Scientist: How does a small binder cover a surface where greasy side chains lie among histidines, arginines and glutamates? That is the problem at this site on the mini-circle protein from Actinomycetes.

The target sequence is: MITVEQYLHFTGQALDGMADTVRDLGADRACRTPIPGVSSPYALLTHCLGVIDYWAGELVAGRPAHRDRESEFTAAGPVEPLLARVERTKAALERDVRQADLRAPLRAEPDSTFLGPGIPLDQGAALLHVYEELAQHHGHVDMLRAVIERGTA

The starting 66-residue minibinder is: MSSEEREEKRKEREELRKQIRPAAAEYLKYARMVADNPGSKELEEKEFEALVKLVILLDKLMKLEG

A model of the two together, with the target as the first chain:
């Protein structure tokens, strides 16, 4: 069984990596869609925060997320408020994880995933899905940075 | 999400995964050739084109869930 400290280390590493990339790029490049129809790094980090708010905040901890998933993929704006949101979300995630009962049911049925393992989802599975999304999009953001930097030399 | 929408996303995921494997192989091919031939603008352009194709597919795949 993984520990809370192990979980927070790996989720924090992915979030910090994406946050560092957005900071390094600055608002103009972080909000760029370097290929039509592809997400920006800014939008992907916003999406990751929405994932945490919903899958941990609402489904595990019971705080309504009021999530607008579609708007996440077109998010744009100043970097500093987004990075401040990252820090608040990390703090909330830590509290949610420390209070979670990993084998307890979710507090609501998730409406977005069908692609799970074919077994009932519990609070541990929701937190695993949070990490799955963060790690995936951390690599995703790194690839977008490479495209942005190549195209804006 | 309706059962029809869920099935459409499942099929889209499978189709994207089938396309991603050869796109990733093509990118890795050109990335290797660029490393072996520093300064070749022709190979750098082919590598970039392969990267763009791969990134388009990955972006679509990674946004199906979350």
């Amino acid at each position: 069984m993984i520990t809370v400290e192990q979980y927070l280390h790996f989720t924090g590493q992915a979030l910090d990596g994406m946050a560092d990339t957005v900071r390094d790029l600055g608002a103009d490049r972080a909000c760029r869609t370097p290929i039509p129809g592809v997400s920006s790094p800014y939008a992907l980090l916003t999406h990751c925060l929405g994932v945490i708010d919903y899958w941990a905040g609402e489904l595990v901890a019971g705080r309504p997320a009021h999530r607008d998933r579609e708007s996440e993929f077109t998010a744009a704006g100043p970097v500093e408020p987004l990075l401040a949101r990252v820090e608040r979300t990390k703090a909330a995630l830590e509290r949610d994880v420390r209070q979670a009962d990993l084998r307890a049911p979710l507090r609501a049925e998730p409406d977005s995933t069908f692609l799970g393992p074919g077994i009932p989802l519990d609070q541990g599975a929701a937190l695993l899905h949070v990490y799955e999304e963060l790690a995936q999009h951390h690599g995703h953001v790194d690839m977008l940075r490479a495209v942005i930097e190549r195209g804006t030399a | 999400m309706s059962s029809e929408e869920r099935e459409e996303k499942r099929k889209e995921r499978e189709e994207l995964r089938k396309q991603i494997r050869p796109a990733a192989a093509e990118y890795l091919k050109y990335a290797r050739m660029v490393a072996d031939n520093p300064g070749s603008k022709e190979l750098e352009e082919k590598e970039f084109e392969a990267l763009v194709k791969l990134v388009i597919l990955l972006d679509k795949l990674m946004k199906l869930e979350g």

Colleague: The binder's second helix lies along the site, from target Arg150 past Met143 and His140, with its tail reaching target Arg67 and Arg69. Its first helix touches target Leu115. Structures and outcomes alike are computed, so a prediction rather than an assay settles each verdict. Each step swaps binder residues in the parent sequence, meaning the best design so far.

Scientist: What does Glu44→Lys + Val55→Ala do?

Colleague: Predicted binding is essentially unchanged, so the parent sequence stays. Binder position 44 loses its backbone hydrogen bond to target Arg150. Ala55, like the valine, only grazes target Leu144 and Val147, so there may be little packing to lose.

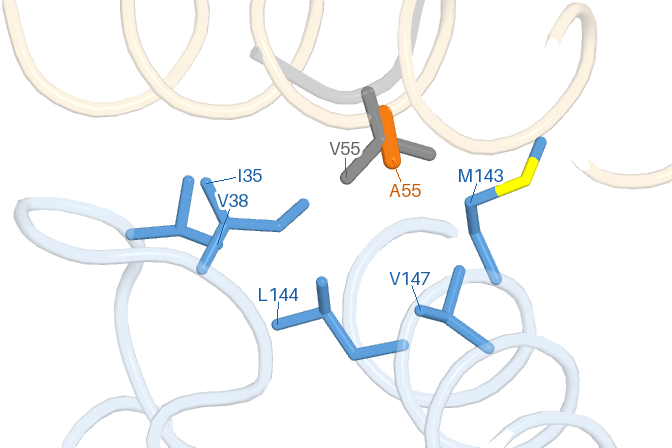
Val55→Ala near target Leu144 and Val147, with the old side chain gray, the new one orange and target residues blue. Only one of the repeated predictions is pictured each time, with dashes for its possible hydrogen bonds; only those that persist from model to model count as bonds in the text.

Scientist: And Arg10→Leu + Phe48→Tyr?

Colleague: The predicted effect is about neutral, and neither swap is kept. Tyrosine preserves the ring that rests against target Val147 and Arg150, while binder position 10 still just brushes target Leu115.

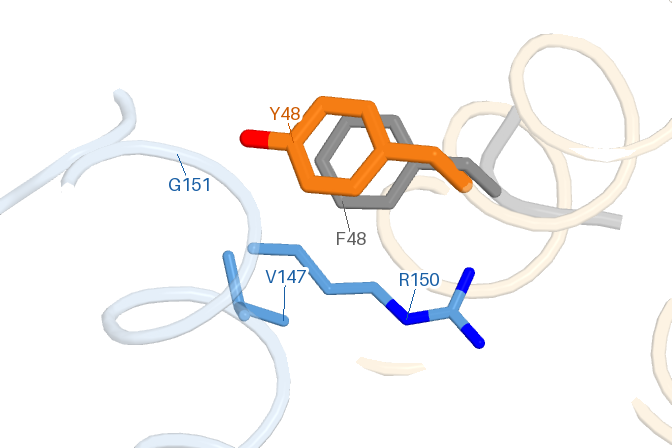
Phe48→Tyr with target Val147, Arg150 and Gly151.

Scientist: What about Glu65→Arg + Gly66→Asn, in the tail?

Colleague: This is a poorer predicted binder and is set aside. The parent's tail backbone hydrogen-bonds to target Arg67 and Arg69. The variant cannot be placed reliably, so its contacts offer no explanation.

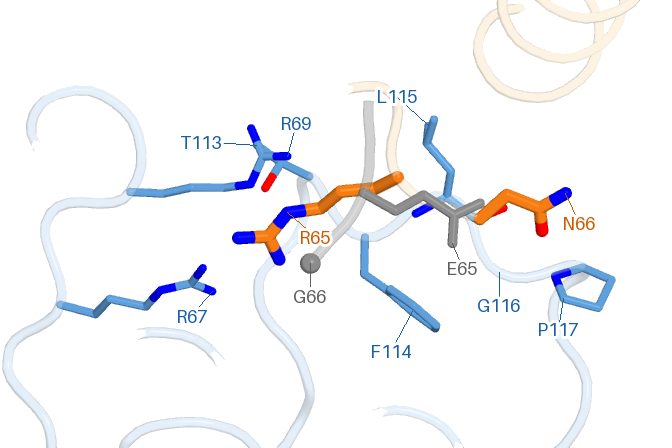
Glu65→Arg + Gly66→Asn with target Arg67, Arg69 and Leu115.

Scientist: How does Leu64→Val fare?

Colleague: It is predicted to boost binding and joins the parent sequence. At the end of the second helix, leucine only skims target Arg69, whereas valine sits against target Leu115. Binder Met62 also gains a backbone hydrogen bond to target Arg69, so the shorter side chain may let this end settle closer.

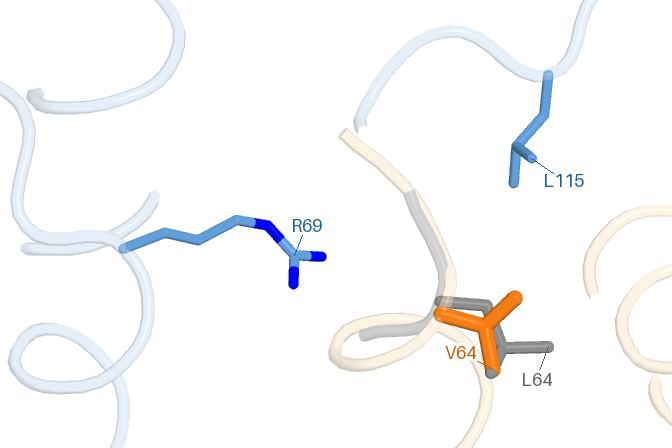
Leu64→Val with target Arg69 and Leu115.

Scientist: What comes of Val52→Gly + Leu58→Thr + Glu65→Asn?

Colleague: Predicted binding is greatly reduced, and the swaps are dropped. In the parent, Val52 touches target Ile35, Leu58 covers target His140 and Met143, and Glu65 hydrogen-bonds to target Gln136. Lost nonpolar surface and a helix loosened by glycine are plausible causes, but the variant's placement is too uncertain to tell.

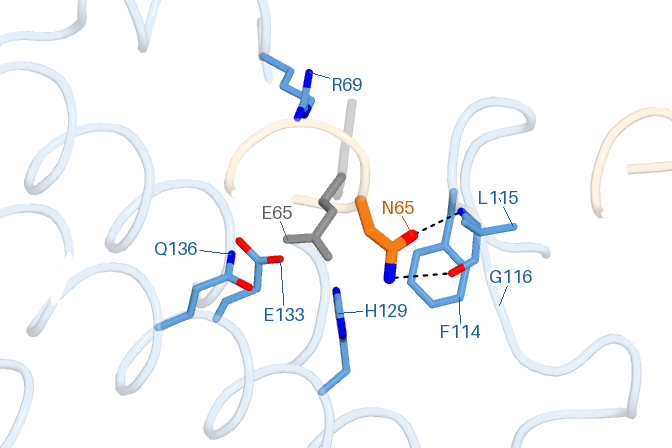
Glu65→Asn with target Arg69, Glu133 and Gln136.

Scientist: And Gly66→Asp?

Colleague: The predicted effect is positive, and the swap is carried forward. The terminal glycine offers a backbone hydrogen bond to target Arg67. Aspartate forms salt bridges with target Arg67 and Arg69 and a hydrogen bond with target Trp55, apparently outweighing repulsion from target Glu133. Binder Arg6 and Arg10 also gain contacts on the target's Leu115 loop.

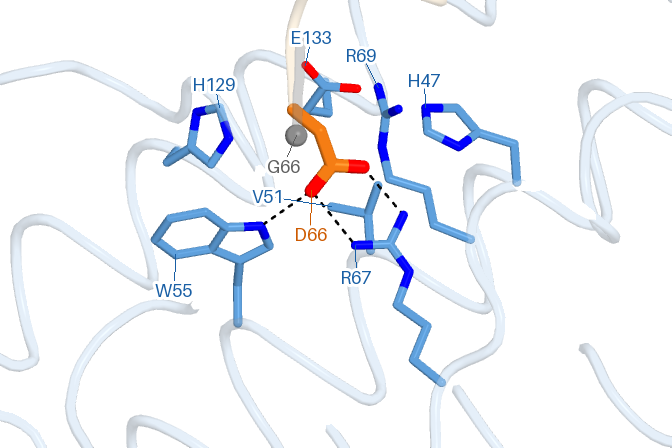
Gly66→Asp with target Trp55, Arg67, Arg69 and Glu133.

Scientist: What happens with Met62→Ala?

Colleague: It is predicted to diminish binding, so methionine stays. That long, flexible side chain reaches among target Leu44, His47, Phe73, His137 and His140. Alanine retains the backbone hydrogen bond to target Arg69 but presumably leaves the pocket empty.

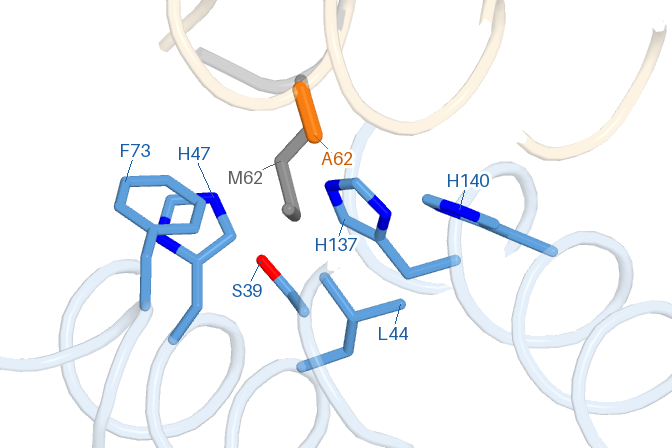
Met62→Ala with target Leu44, His47, Phe73, His137 and His140.

Scientist: How about Phe48→Leu + Glu65→Arg?

Colleague: The predicted effect is strongly negative, and the parent sequence stands. Binder Leu48 keeps the ring's contact with target Arg150 but loses target Val147 and Gly151. Binder position 65 gives up its backbone hydrogen bond to target Arg69 and gains salt bridges with target Glu132 and Glu133. Those look attractive, so the contacts do not readily explain so large a drop.

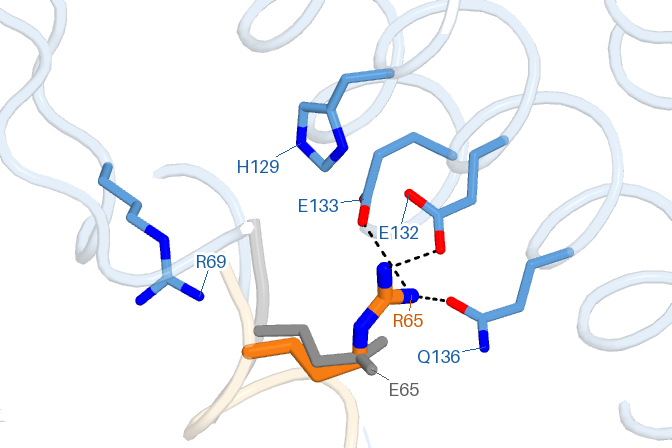
Glu65→Arg with target Arg69, Glu132, Glu133 and Gln136.

Scientist: What does Phe48→Leu + Leu58→Phe + Asp59→Gln give?

Colleague: A much poorer predicted binder, which is discarded. Binder position 48 again loses target Val147, and position 58 keeps target Met143 but loses His140. Binder Gln59 still hydrogen-bonds to target Ser39, though without aspartate's charge. Binder Met62 loses target His47 and Arg69, suggesting that added bulk shifts the helix.

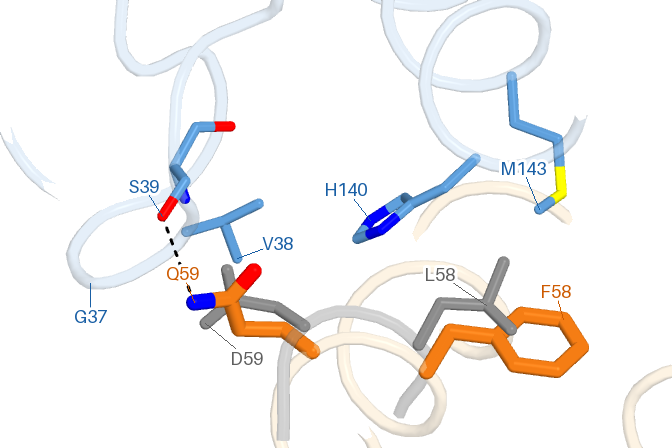
Leu58→Phe + Asp59→Gln with target Val38, Ser39, His140 and Met143.

Scientist: And Glu12→Leu + Arg13→Glu + Phe48→Leu?

Colleague: Predicted binding is improved, and all three enter the parent sequence. Binder position 12 has no lasting target contact either way, position 13 loosens its hold on target Leu115, and Leu48 meets target Arg150 and Thr152 but not Val147. These contacts do not explain the gain. It does suggest that the earlier losses with Leu48 owe more to the accompanying swaps.

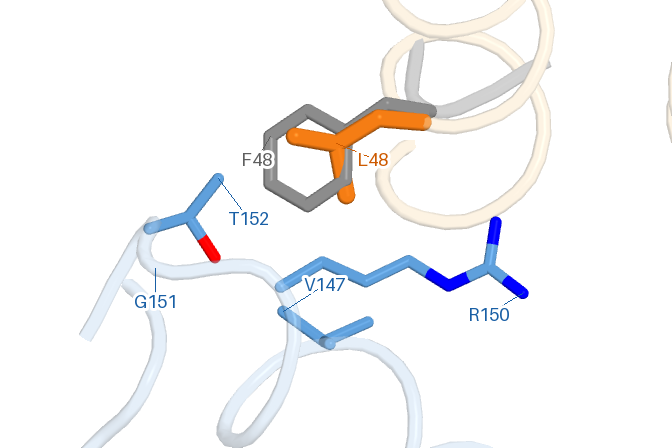
Phe48→Leu with target Val147, Arg150 and Thr152.

Scientist: What about Arg10→Glu + Ala24→Lys, in the first helix?

Colleague: This is a better predicted binder and becomes the parent sequence. Binder position 10 stays against target Leu115, although it and binder Arg6 lose their hydrogen bonds to that loop. Binder Glu13 and Val64 now press against target Leu115, with Val64 adding a backbone-to-backbone hydrogen bond. Binder position 24 stays off the interface. Repacking around the loop may help, but neither swap is isolated.

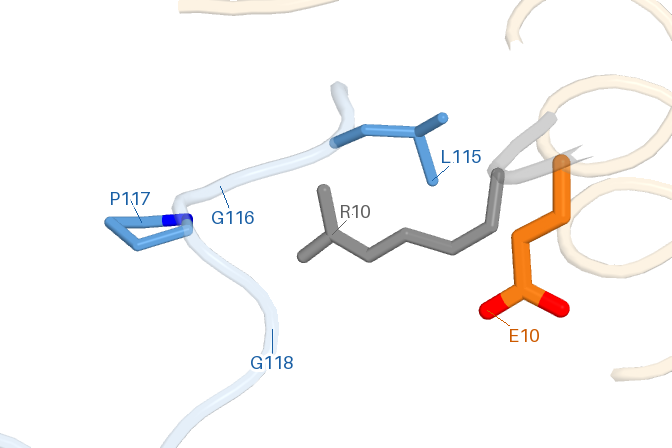
Arg10→Glu with target Leu115, Gly116 and Pro117.

Scientist: How does Leu51→Asn + Val55→Glu turn out?

Colleague: Predicted binding is reduced, so neither is kept. The original pair covers target Met143, Leu144, Ala146 and Val147. The replacements hydrogen-bond to the backbone there, but that probably fails to repay the cost of stripping water from polar groups. Binder Glu47 also loses its salt bridge to target Arg150.

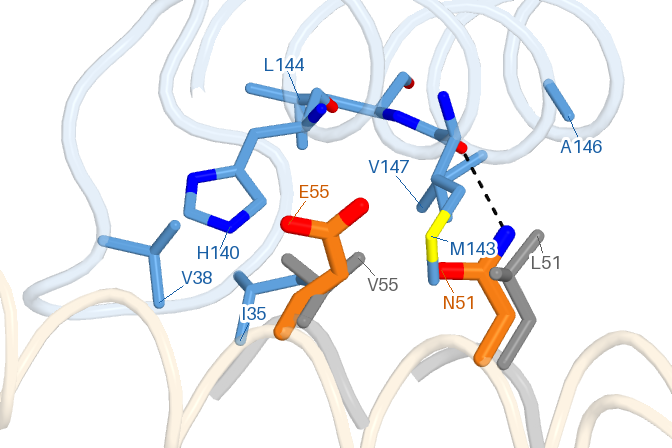
Leu51→Asn + Val55→Glu with target Ile35, Met143, Leu144 and Val147.

Scientist: And Leu51→Tyr + Leu54→Phe + Leu58→Ala?

Colleague: Together they are predicted to diminish binding sharply, and the leucines stay. Binder Tyr51 loses target Ala146, Phe54 leaves target Met143, and Ala58 scarcely reaches target His140. Binder contacts with target Arg150 disappear too. Side-chain shape seems to matter here along with greasiness.

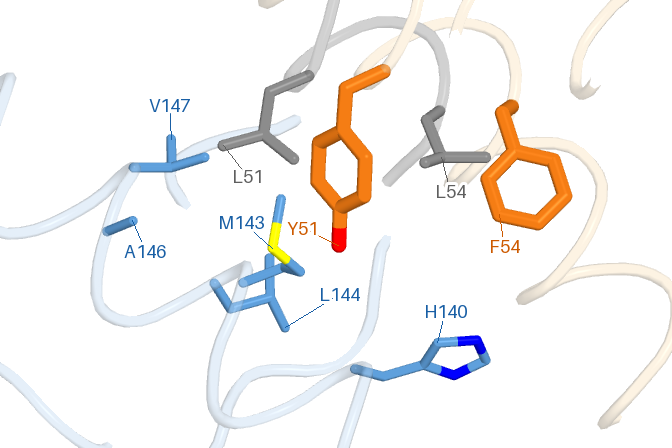
Leu51→Tyr + Leu54→Phe with target Met143, Ala146 and Val147.

Scientist: What follows from Val55→Tyr + Asp59→Glu + Lys63→His?

Colleague: The predicted effect is strongly negative, and the step is not retained. Binder Tyr55 touches more of the target and Glu59 keeps the hydrogen bonds to target Ser39, but His63 loses lysine's bonds to target Gly37 and Arg69. Binder Leu58 also slips off target His140. Crowding is possible, though no single swap can be blamed.

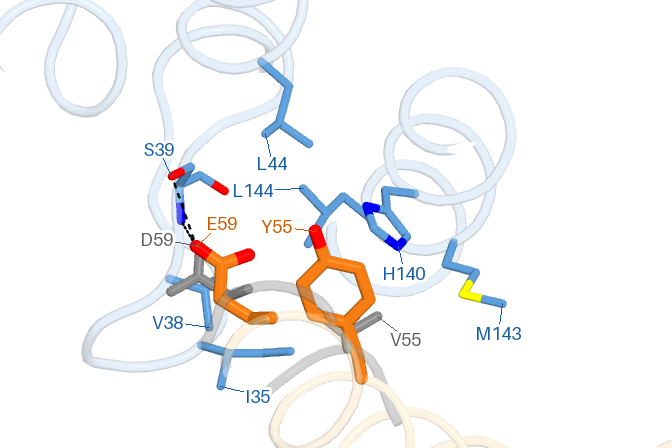
Val55→Tyr + Asp59→Glu with target Ile35, Val38, Ser39 and His140.

Scientist: What about Arg6→Ala + Glu13→Lys + Leu58→Glu?

Colleague: That makes a far poorer predicted binder, leaving the parent sequence in place. Binder positions 6 and 13, along with Lys9 and Glu10, lose touch with target Leu115. Binder Glu58 hydrogen-bonds to target His140 but gives up leucine's packing against target Met143. Losses at either patch could contribute.

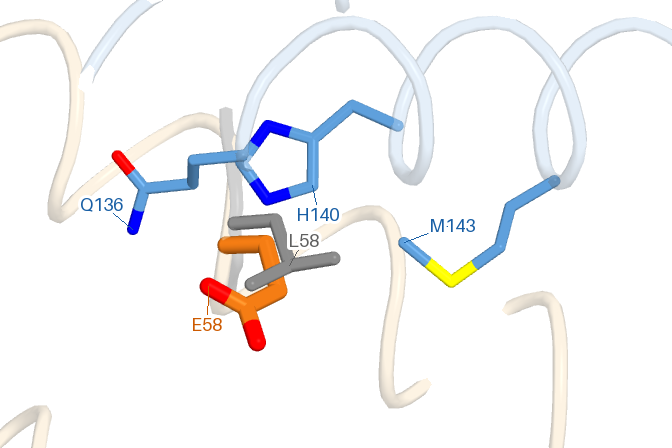
Leu58→Glu with target Gln136, His140 and Met143.

Scientist: And Met62→Lys?

Colleague: Predicted binding is greatly reduced, so methionine remains. Lysine still reaches target Leu44, Phe73 and His137 and adds a hydrogen bond to target Ser39, but loses target His47. The likely cost is burying a positive charge with no acidic partner.

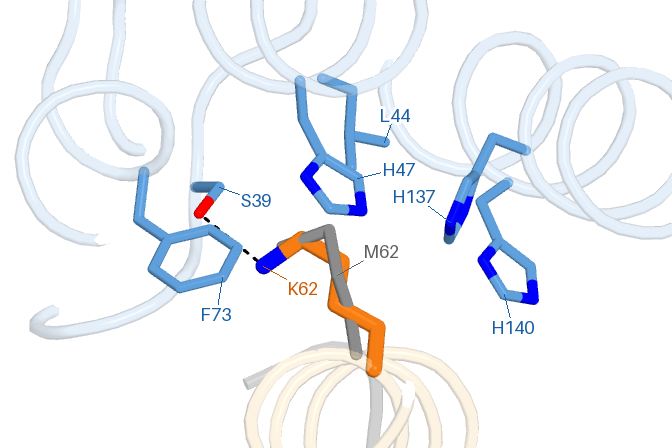
Met62→Lys with target Ser39, Leu44, His47 and Phe73.

Scientist: How does Glu13→Ile + Glu44→Ile + Val55→Ser do?

Colleague: It is predicted to diminish binding substantially and is dropped. Binder position 13 leaves target Leu115, position 44 loses its hydrogen bond to target Arg150, and Ser55 hardly meets target Met143 and Leu144. Since the earlier step with Ala55 tolerates both a small residue and loss of that bond, serine's polarity or binder Val64's separation from target Leu115 may matter more.

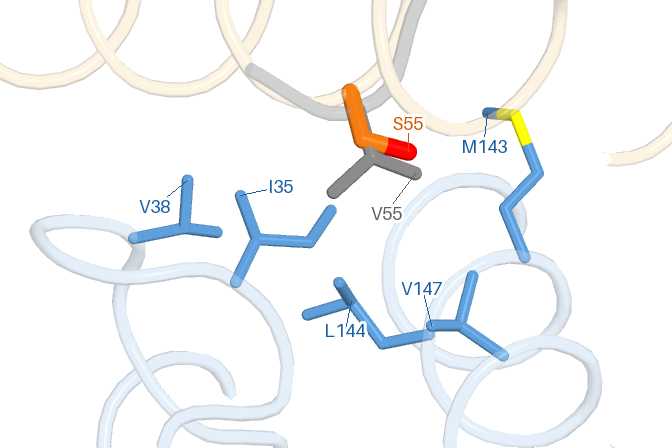
Val55→Ser with target Ile35, Val38, Met143 and Leu144.

Scientist: What does Glu44→Asp + Met62→Arg do?

Colleague: Its predicted effect is strongly negative, and neither swap is kept. Binder Asp44 preserves the backbone hydrogen bond to target Arg150. Binder Arg62 bonds to target Ser39 but loses target His47 and Arg69, while binder Val64 again leaves target Leu115. The resemblance to lysine points to buried charge, though this step does not isolate it.

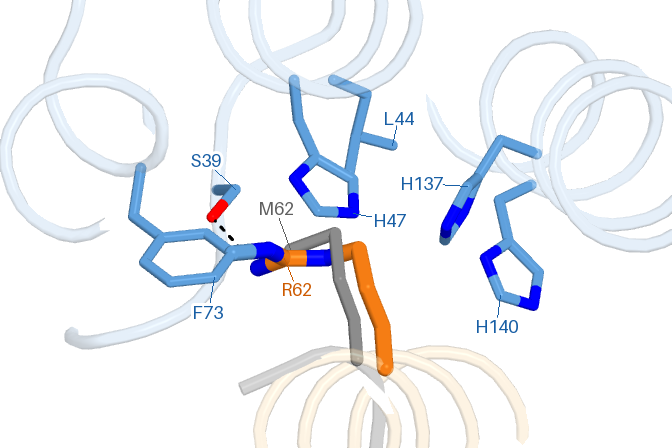
Met62→Arg with target Ser39, Leu44, His47 and Phe73.

Scientist: Which design comes out best overall?

Colleague: The one carrying Arg10→Glu + Glu12→Leu + Arg13→Glu + Ala24→Lys + Phe48→Leu + Leu64→Val + Gly66→Asp. It is a far better predicted binder than the start, with a confidently modelled interface.

Its sequence is: MSSEEREEKEKLEEELRKQIRPAKAEYLKYARMVADNPGSKELEEKELEALVKLVILLDKLMKVED

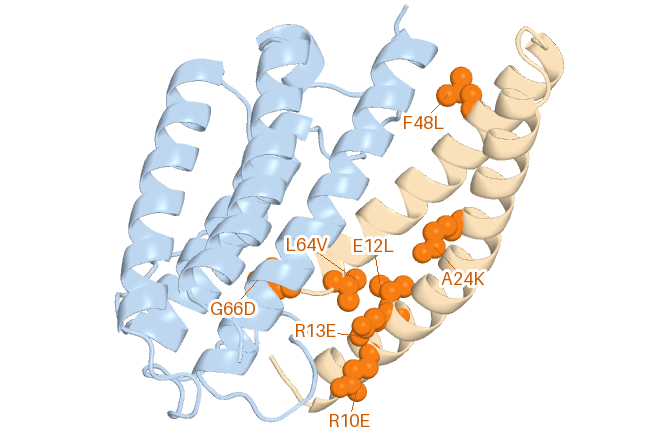
The final complex, with the target pale blue, the binder pale orange and side chains that differ from the start as orange spheres.

Scientist: So what does this target want from a binder?

Colleague: The predictions favor an aliphatic helix face, with binder Leu51, Val52, Leu54, Val55 and Leu58 covering the patch around target Ile35, Met143 and Val147. Polar contacts flank it, from binder Glu47 to target Arg150 and from binder Asp59 to target Ser39. The first helix rests against target Leu115. Support for these features comes from the modelled contacts and combined swaps.

Single swaps give clearer preferences: a long, uncharged methionine at binder position 62 for the pocket by target Phe73, a compact valine at 64 beside target Leu115, and aspartate at 66 for target Arg67 and Arg69. The predictions disfavor alanine or a positive charge at binder position 62. They also disfavor combinations that put arginine at 65, or polar or aromatic side chains at 51, 55 and 58, even when new hydrogen bonds or salt bridges appear.